Side-chain replacements in a minibinder for a response regulator

The target is a response regulator transcription factor from Sphaerotilaceae.

Target sequence: MTVKVLILEGNPVARGFLGRVVRESFSDAISITEAGDTQGARRQIAQAGPDPFRLVLIDLELPDGQALELLAELAGQPALCLVTTLYADDEHLFPALQRGADGYLFKEDRFELLVEALQRTVRGQPPLSPAIARRLLSHFRAGAFAAGPSRPPAWPNEPPQLTPRENEVLTFLSKGFTIKEIAGLLRLDWSSVNDQILAIYRKLKPG

Starting binder sequence: MKRFKRLDDNIYFYEYGDKVLFVEQSDDIDSFYLYEGPSSGDLAESFKELEKDKSDFRFITLSELLKLDKEL

A model of the two together, with the target as the first chain:
């Protein structure tokens, strides 16, 4: 069975490089479709029809400025959506996570690190850097303060509350602890800590 | 900004003014050769001459290339 991958990247050198990362990351037969802009990507997604892409890489620095819109359009679909970016700052990544990104890749990382990051994310082990974790804590604390203890979430754009365990995990991540260290501190196995990270990701996604 | 175009499987180019940049995948997957020379009508022949000379190439990473692309 062929795994369908879409790479949306405007720079053809970067697009070729990401294609090699994808081919190295999986032993399965894969089919890579490329697009240089969001219009091309939308055409490819529409043409896929009943056999949708399973993985979509979306460049945050697209010249047409529509990466976040496309990401939001894909949020209701089964494809795993990872954003790619040259810069590892939370200003660009946080809006992508809010729009449904399932993970991220930094184009400044070396090839082997990108392969490992992609493999981990596809296995349900998405990244959460200390900087993103700090931004997430600020985001969820603002929502908790505004919501109060007796009020359920009322609007789709209102952030859901973190559980105490999710808050603990996120707090340790923000301080630079590894998943293994956090598991030890909380007397959990590695997979339980990862499940908290996945739950945090889900709480950022629309609707 | 789709400034770079593909010439061959591992070779890309960008024309600007009277010059052209060529990017060739190196033996190191993380690195590229960057050649600069005069623009001509036959890009494949222009690249062949620049590669033959080897005196004017630079060795760059993908991130360096992408930063350069944004400046151009």
């Amino acid at each position: 069975m062929t795994v369908k991958v879409l790479i949306l990247e405007g720079n053809p050198v970067a697009r070729g490089f990401l294609g090699r990362v994808v081919r190295e990351s999986f032993s399965d037969a894969i089919s890579i479709t490329e697009a240089g802009d969001t219009q091309g990507a939308r055409r490819q997604i529409a043409q896929a029809g009943p056999d949708p892409f399973r993985l979509v890489l979306i460049d945050l620095e697209l010249p047409d400025g529509q990466a976040l819109e496309l990401l939001a359009e894909l949020a209701g679909q089964p494809a795993l959506c990872l954003v790619t970016t040259l810069y590892a700052d939370d200003e660009h990544l946080f809006p992508a996570l809010q729009r449904g990104a399932d993970g991220y890749l930094f184009k400044e990382d070396r090839f082997e690190l990108l392969v490992e990051a992609l493999q981990r994310t596809v296995r349900g082990q998405p990244p959460l850097s200390p900087a993103i974790a700090r931004r997430l804590l600020s985001h969820f604390r603002a929502g908790a303060f505004a919501a109060g203890p007796s009020r359920p979430p009322a609007w789709p754009n209102e952030p859901p509350q973190l559980t105490p365990r999710e808050n603990e995990v996120l707090t340790f991540l923000s301080k630079g602890f590894t998943i293994k260290e956090i598991a030890g501190l909380l007397r959990l196995d590695w997979s339980s800590v990862n499940d908290q990270i996945l739950a945090i990701y889900r709480k950022l996604k629309p609707g | 900004m789709k400034r770079f175009k593909r010439l061959d499987d591992n070779i890309y180019f960008y024309e600007y003014g009277d010059k052209v940049l060529f990017v060739e995948q190196s033996d190191d997957i993380d690195s590229f050769y960057l050649y600069e020379g005069p623009s001509s009508g036959d890009l494949a022949e222009s690249f062949k001459e620049l590669e033959k000379d080897k005196s004017d190439f630079r060795f760059i990473t993908l991130s360096e290339l992408l930063k350069l692309d944004k400046e151009l």

Every verdict on binding below comes from assessing a predicted complex, so structures and outcomes alike are computed, not measured.

Variant 1. The starting binder is the first parent, and p.Leu66Val alters a helix residue that rests against target Asn11, Ala14, Leu86 and Lys107. Predicted affinity falls sharply. The model finds no reliable placement for the variant. Valine is shorter and less suited to a helix, so it probably cannot fill the space leucine occupies.

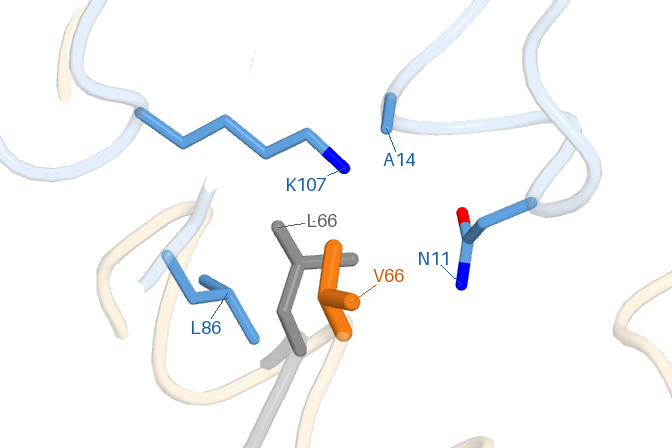
Binder p.Leu66Val is shown with the old side chain gray, the new one orange, and target Asn11, Ala14, Leu86 and Lys107 blue. Dashes in these pictures mark polar contacts in a single prediction; a bond that most other predictions lack is treated as absent in the text.

Variant 2. The replacement p.Tyr12Val changes a binder strand residue lying against target Pro12 and Val13. By the model, this variant is far less likely to bind. Its position on the target becomes uncertain, suggesting that this nonpolar patch needs the broad cover of the ring.

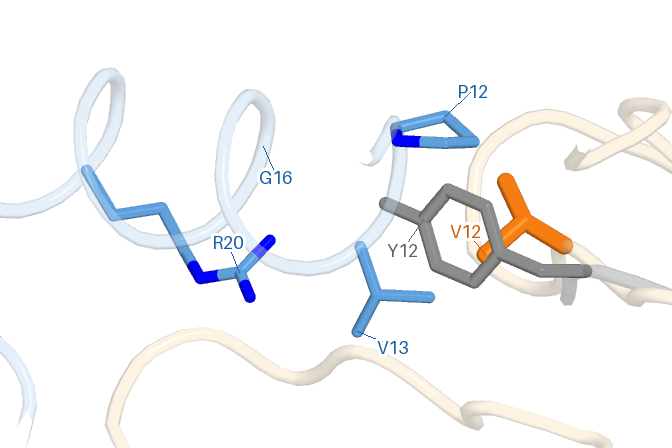
The p.Tyr12Val variant is overlaid on the parent's pose, beside target Pro12, Val13, Gly16 and Arg20.

Variant 3. In a binder loop, p.Ile29Pro replaces a side chain touching target Arg20 and Phe111. Predicted binding is stronger, and this becomes the parent. Proline keeps only the Phe111 contact, but binder Gln25 now leans on target Arg20, and binder Arg6 forms a salt bridge with target Glu34. Proline's restricted backbone may hold the loop in a favorable shape.

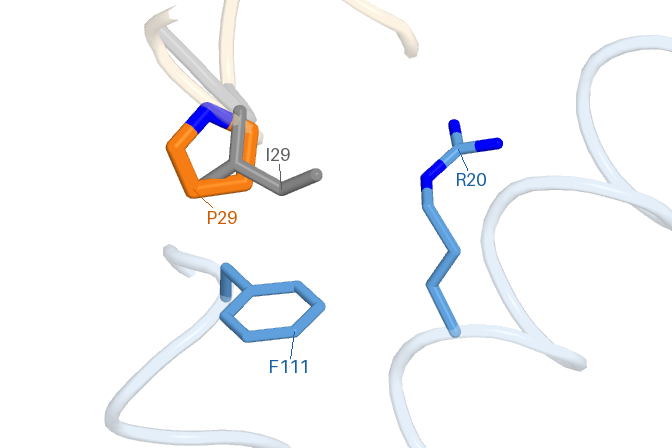
Binder p.Ile29Pro appears with target Arg20 and Phe111.

Variant 4. On the binder helix, p.Leu65Ser changes a residue that meets target Val13. The replacement is predicted to be deleterious. Serine scarcely reaches that valine, and contacts with target Ala14, Tyr87 and Arg110 are lost elsewhere. A small polar group is probably a poor partner for this hydrophobic spot.

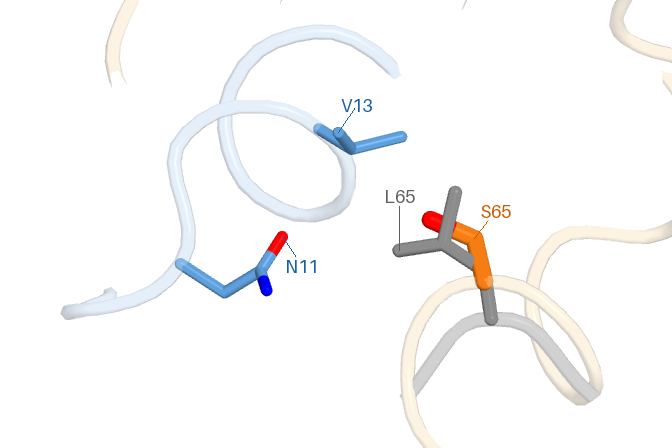
Binder p.Leu65Ser is drawn beside target Asn11 and Val13.

Variant 5. The strand residue changed by p.Gln25Glu lies against target Arg20 and hydrogen-bonds to it. Predicted affinity rises, and the replacement joins Pro29 in the parent. Glutamate stays against the arginine and forms a salt bridge, so the likely gain is a complementary charge with almost no change in shape.

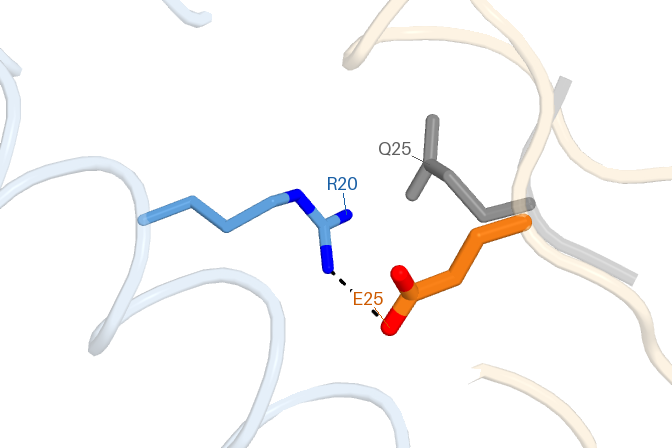
Binder p.Gln25Glu is shown with target Arg20.

Variant 6. With p.Lys5Ala, the binder loses a strand side chain that only grazes target Pro12. The change is predicted to be neutral and is not kept. Alanine is just as peripheral, which may explain the tolerance, although binder Lys67 loses touch with target Tyr87.

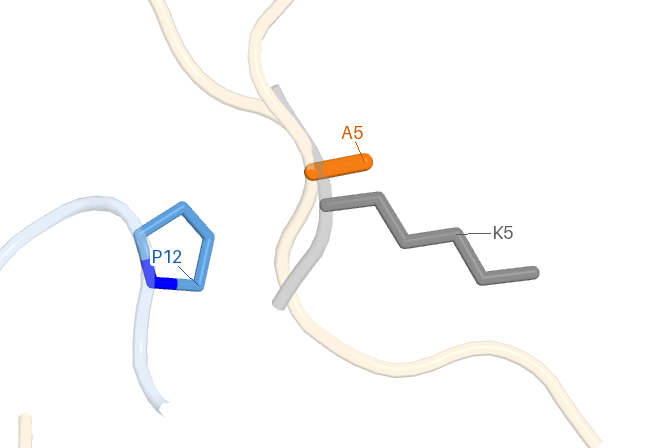
Binder p.Lys5Ala appears near target Pro12.

Variant 7. Back on the helix, p.Leu65Phe puts a ring in place of the leucine touching target Val13. Predicted binding is weaker. Phenylalanine keeps that contact, and binder Phe32 gains one with target Phe17, so the contacts do not explain the result. The rigid ring may simply fit less well.

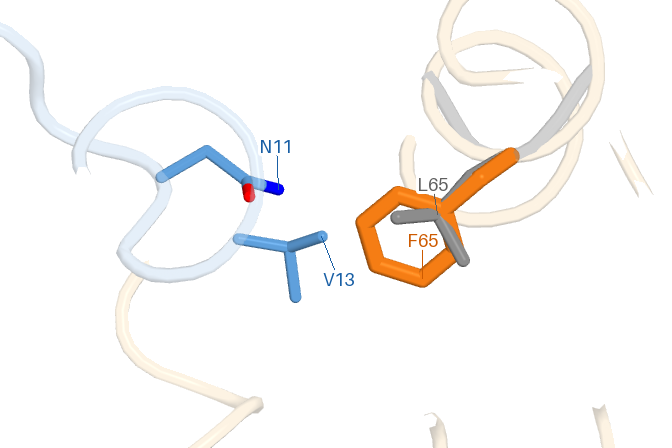
Target Asn11 and Val13 accompany binder p.Leu65Phe.

Variant 8. The replacement p.Phe4Glu changes a binder loop residue resting on target Pro12. The variant is less likely to bind, by the model. Glutamate still meets that proline, while binder Tyr14 gains a hydrogen bond to target Asn11 and contact with target Val13. These additions apparently cannot offset trading an aromatic ring for a charge beside a nonpolar surface.

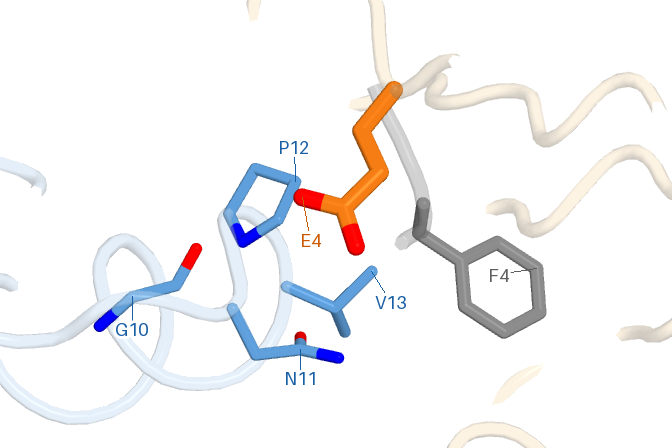
Binder p.Phe4Glu is drawn with target Gly10, Asn11, Pro12 and Val13.

Variant 9. In p.Glu25Tyr/p.Phe32Met, the binder's salt-bridge partner for target Arg20 changes along with a strand residue touching target Val13. Predicted affinity falls. Tyrosine lies against target Gly16 and Arg20 and hydrogen-bonds to the target backbone at Val13 and Phe17, while methionine keeps the Val13 contact. Losing the salt bridge is a plausible cause, but neither replacement is tested alone.

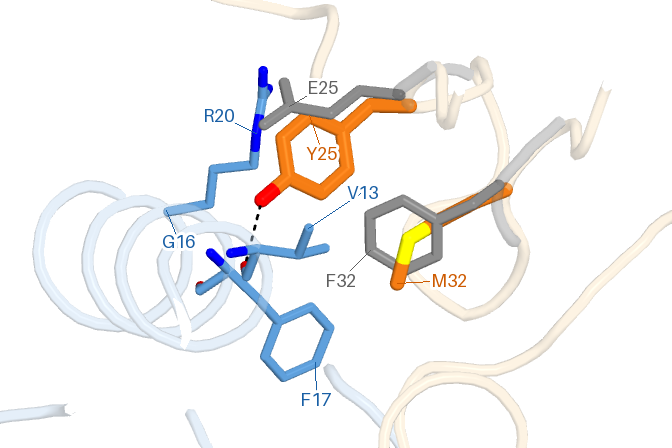
Binder p.Glu25Tyr/p.Phe32Met appears with target Val13, Gly16, Phe17 and Arg20.

Variant 10. The pair p.Tyr12Ile/p.Glu25Thr replaces the ring covering target Pro12 and Val13 and the glutamate paired with target Arg20. Predicted binding is much weaker. Isoleucine retains both nonpolar contacts, but threonine hardly reaches the arginine. Elsewhere, binder Asp30 approaches the like-charged target Glu112, and binder Lys70 loses its salt bridge to target Glu61, though binder Lys67 gains one to target Glu108. Variants 2 and 5 suggest that both the missing ring and the missing charge could contribute.

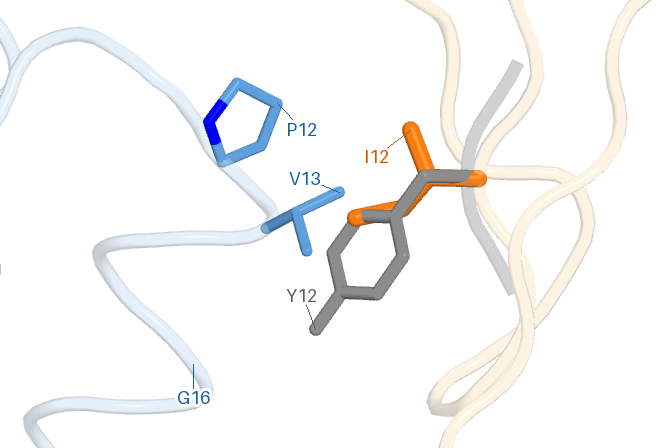
Binder p.Tyr12Ile is shown beside target Pro12, Val13 and Gly16.

Variant 11. Two helix residues change in p.Leu65Ile/p.Asp69Gln: the leucine touches target Val13, and the aspartate hydrogen-bonds to target Asn11. The combination is predicted to be beneficial, and both replacements enter the parent. Each new residue keeps the old partner, and binder Val23 loses contact with target Val13, so the contacts offer no clear explanation. Isoleucine preserves the aliphatic bulk that serine and phenylalanine do not, but either replacement could supply the gain.

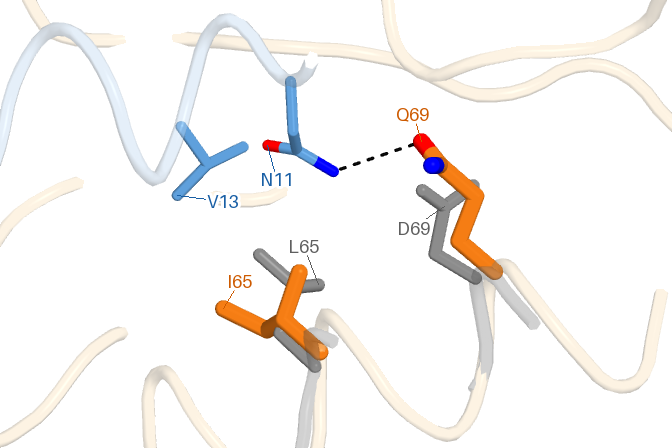
Binder p.Leu65Ile/p.Asp69Gln is drawn with target Asn11 and Val13.

Variant 12. The replacements p.Phe4Val/p.Ser63Ala affect a ring that now touches both target Pro12 and Val13, and a helix serine against target Glu108. By the model, binding is less likely. Alanine maintains the serine's contact, whereas valine has no consistent target partner, pointing tentatively to the lost ring.

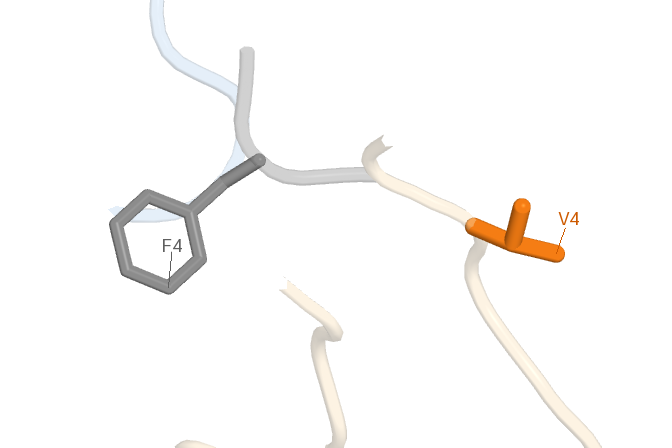
Binder p.Phe4Val is shown with the parent overlaid on the new pose and no target residue near enough to draw.

Variant 13. In p.Phe4Val/p.Ser26Thr, the same ring over target Pro12 and Val13 is replaced, together with a loop serine that brushes target Arg20. Predicted binding weakens. Valine reaches only the proline, and threonine makes a backbone hydrogen bond with the arginine. That bond seemingly cannot make up for the reduced nonpolar cover.

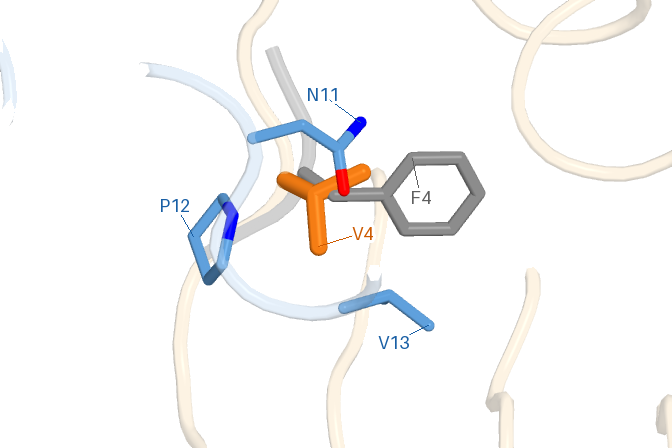
Binder p.Phe4Val appears beside target Asn11, Pro12 and Val13.

Variant 14. The pair p.Ile11Val/p.Ile60Val shortens two binder strand residues that have no lasting contact with the target. Predicted affinity is essentially unchanged, and the parent stays. Neither valine engages the target, and the fold presumably tolerates the trimming.

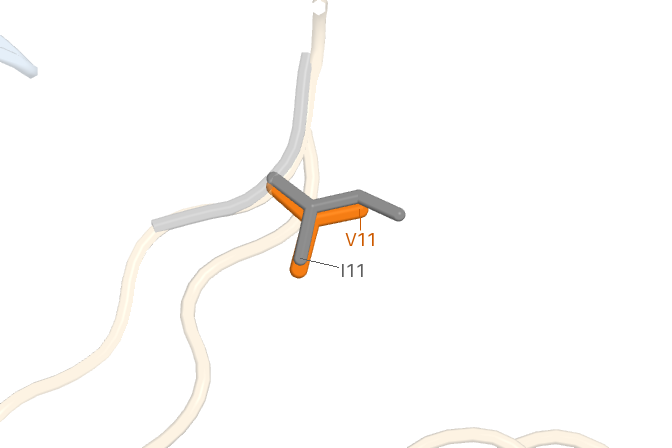
Binder p.Ile11Val is shown with no target residue close enough to include.

Variant 15. On its own, p.Phe4Val replaces the ring lying against target Pro12 and Val13. It is predicted to be strongly deleterious. Valine keeps only the proline contact, although binder Val23 regains target Val13. This isolates the cost of the replacement and supports the idea that the patch needs a large nonpolar side chain. The contacts do not establish why variants 12 and 13 suffer less.

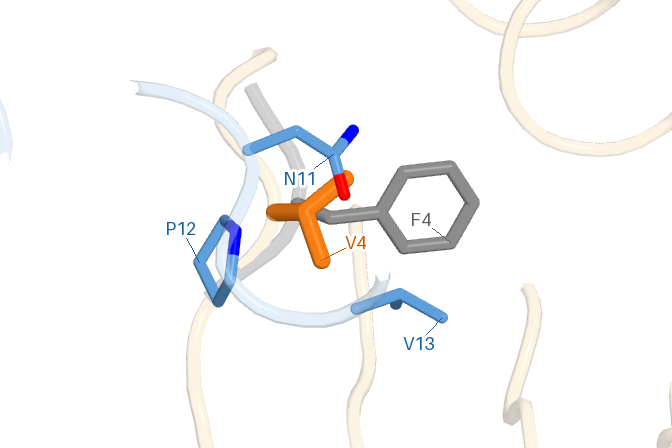
Target Asn11, Pro12 and Val13 are drawn with binder p.Phe4Val.

The best design overall is variant 11, carrying p.Gln25Glu/p.Ile29Pro/p.Leu65Ile/p.Asp69Gln. Its interface is modelled with confidence, and its predicted binding is far stronger than that of the starting binder.

Final binder sequence: MKRFKRLDDNIYFYEYGDKVLFVEESDDPDSFYLYEGPSSGDLAESFKELEKDKSDFRFITLSEILKLQKEL

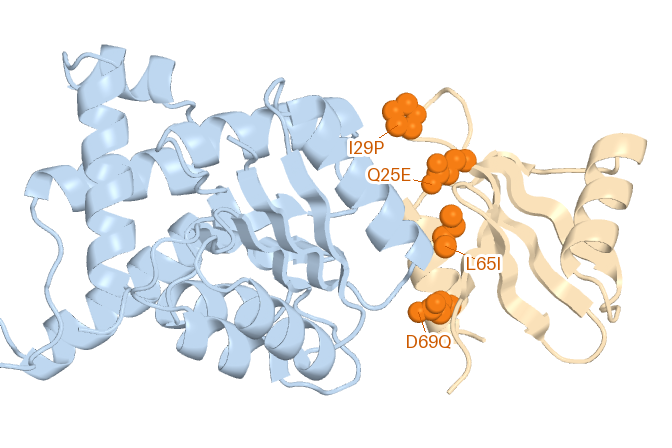
The whole final complex shows the target in pale blue, the binder in pale orange, and side chains that differ from the start as orange spheres.

For this target, the predictions favor generous nonpolar cover of its Pro12 and Val13. Binder Phe4 and Tyr12 supply aromatic rings over both, while binder Phe32, Leu62 and Ile65 gather around the valine. On the binder helix, they favor leucine at position 66 and a medium-sized aliphatic residue at 65, with Ile65 and Gln69, the hydrogen-bond partner of target Asn11, supported only as a pair. Around this core, they favor binder Glu25 opposite target Arg20 and binder Pro29 against target Phe111. They argue against shrinking binder positions 4, 12 or 66, putting an acidic residue at 4, making 65 small and polar or aromatic, and giving up the negative charge at 25.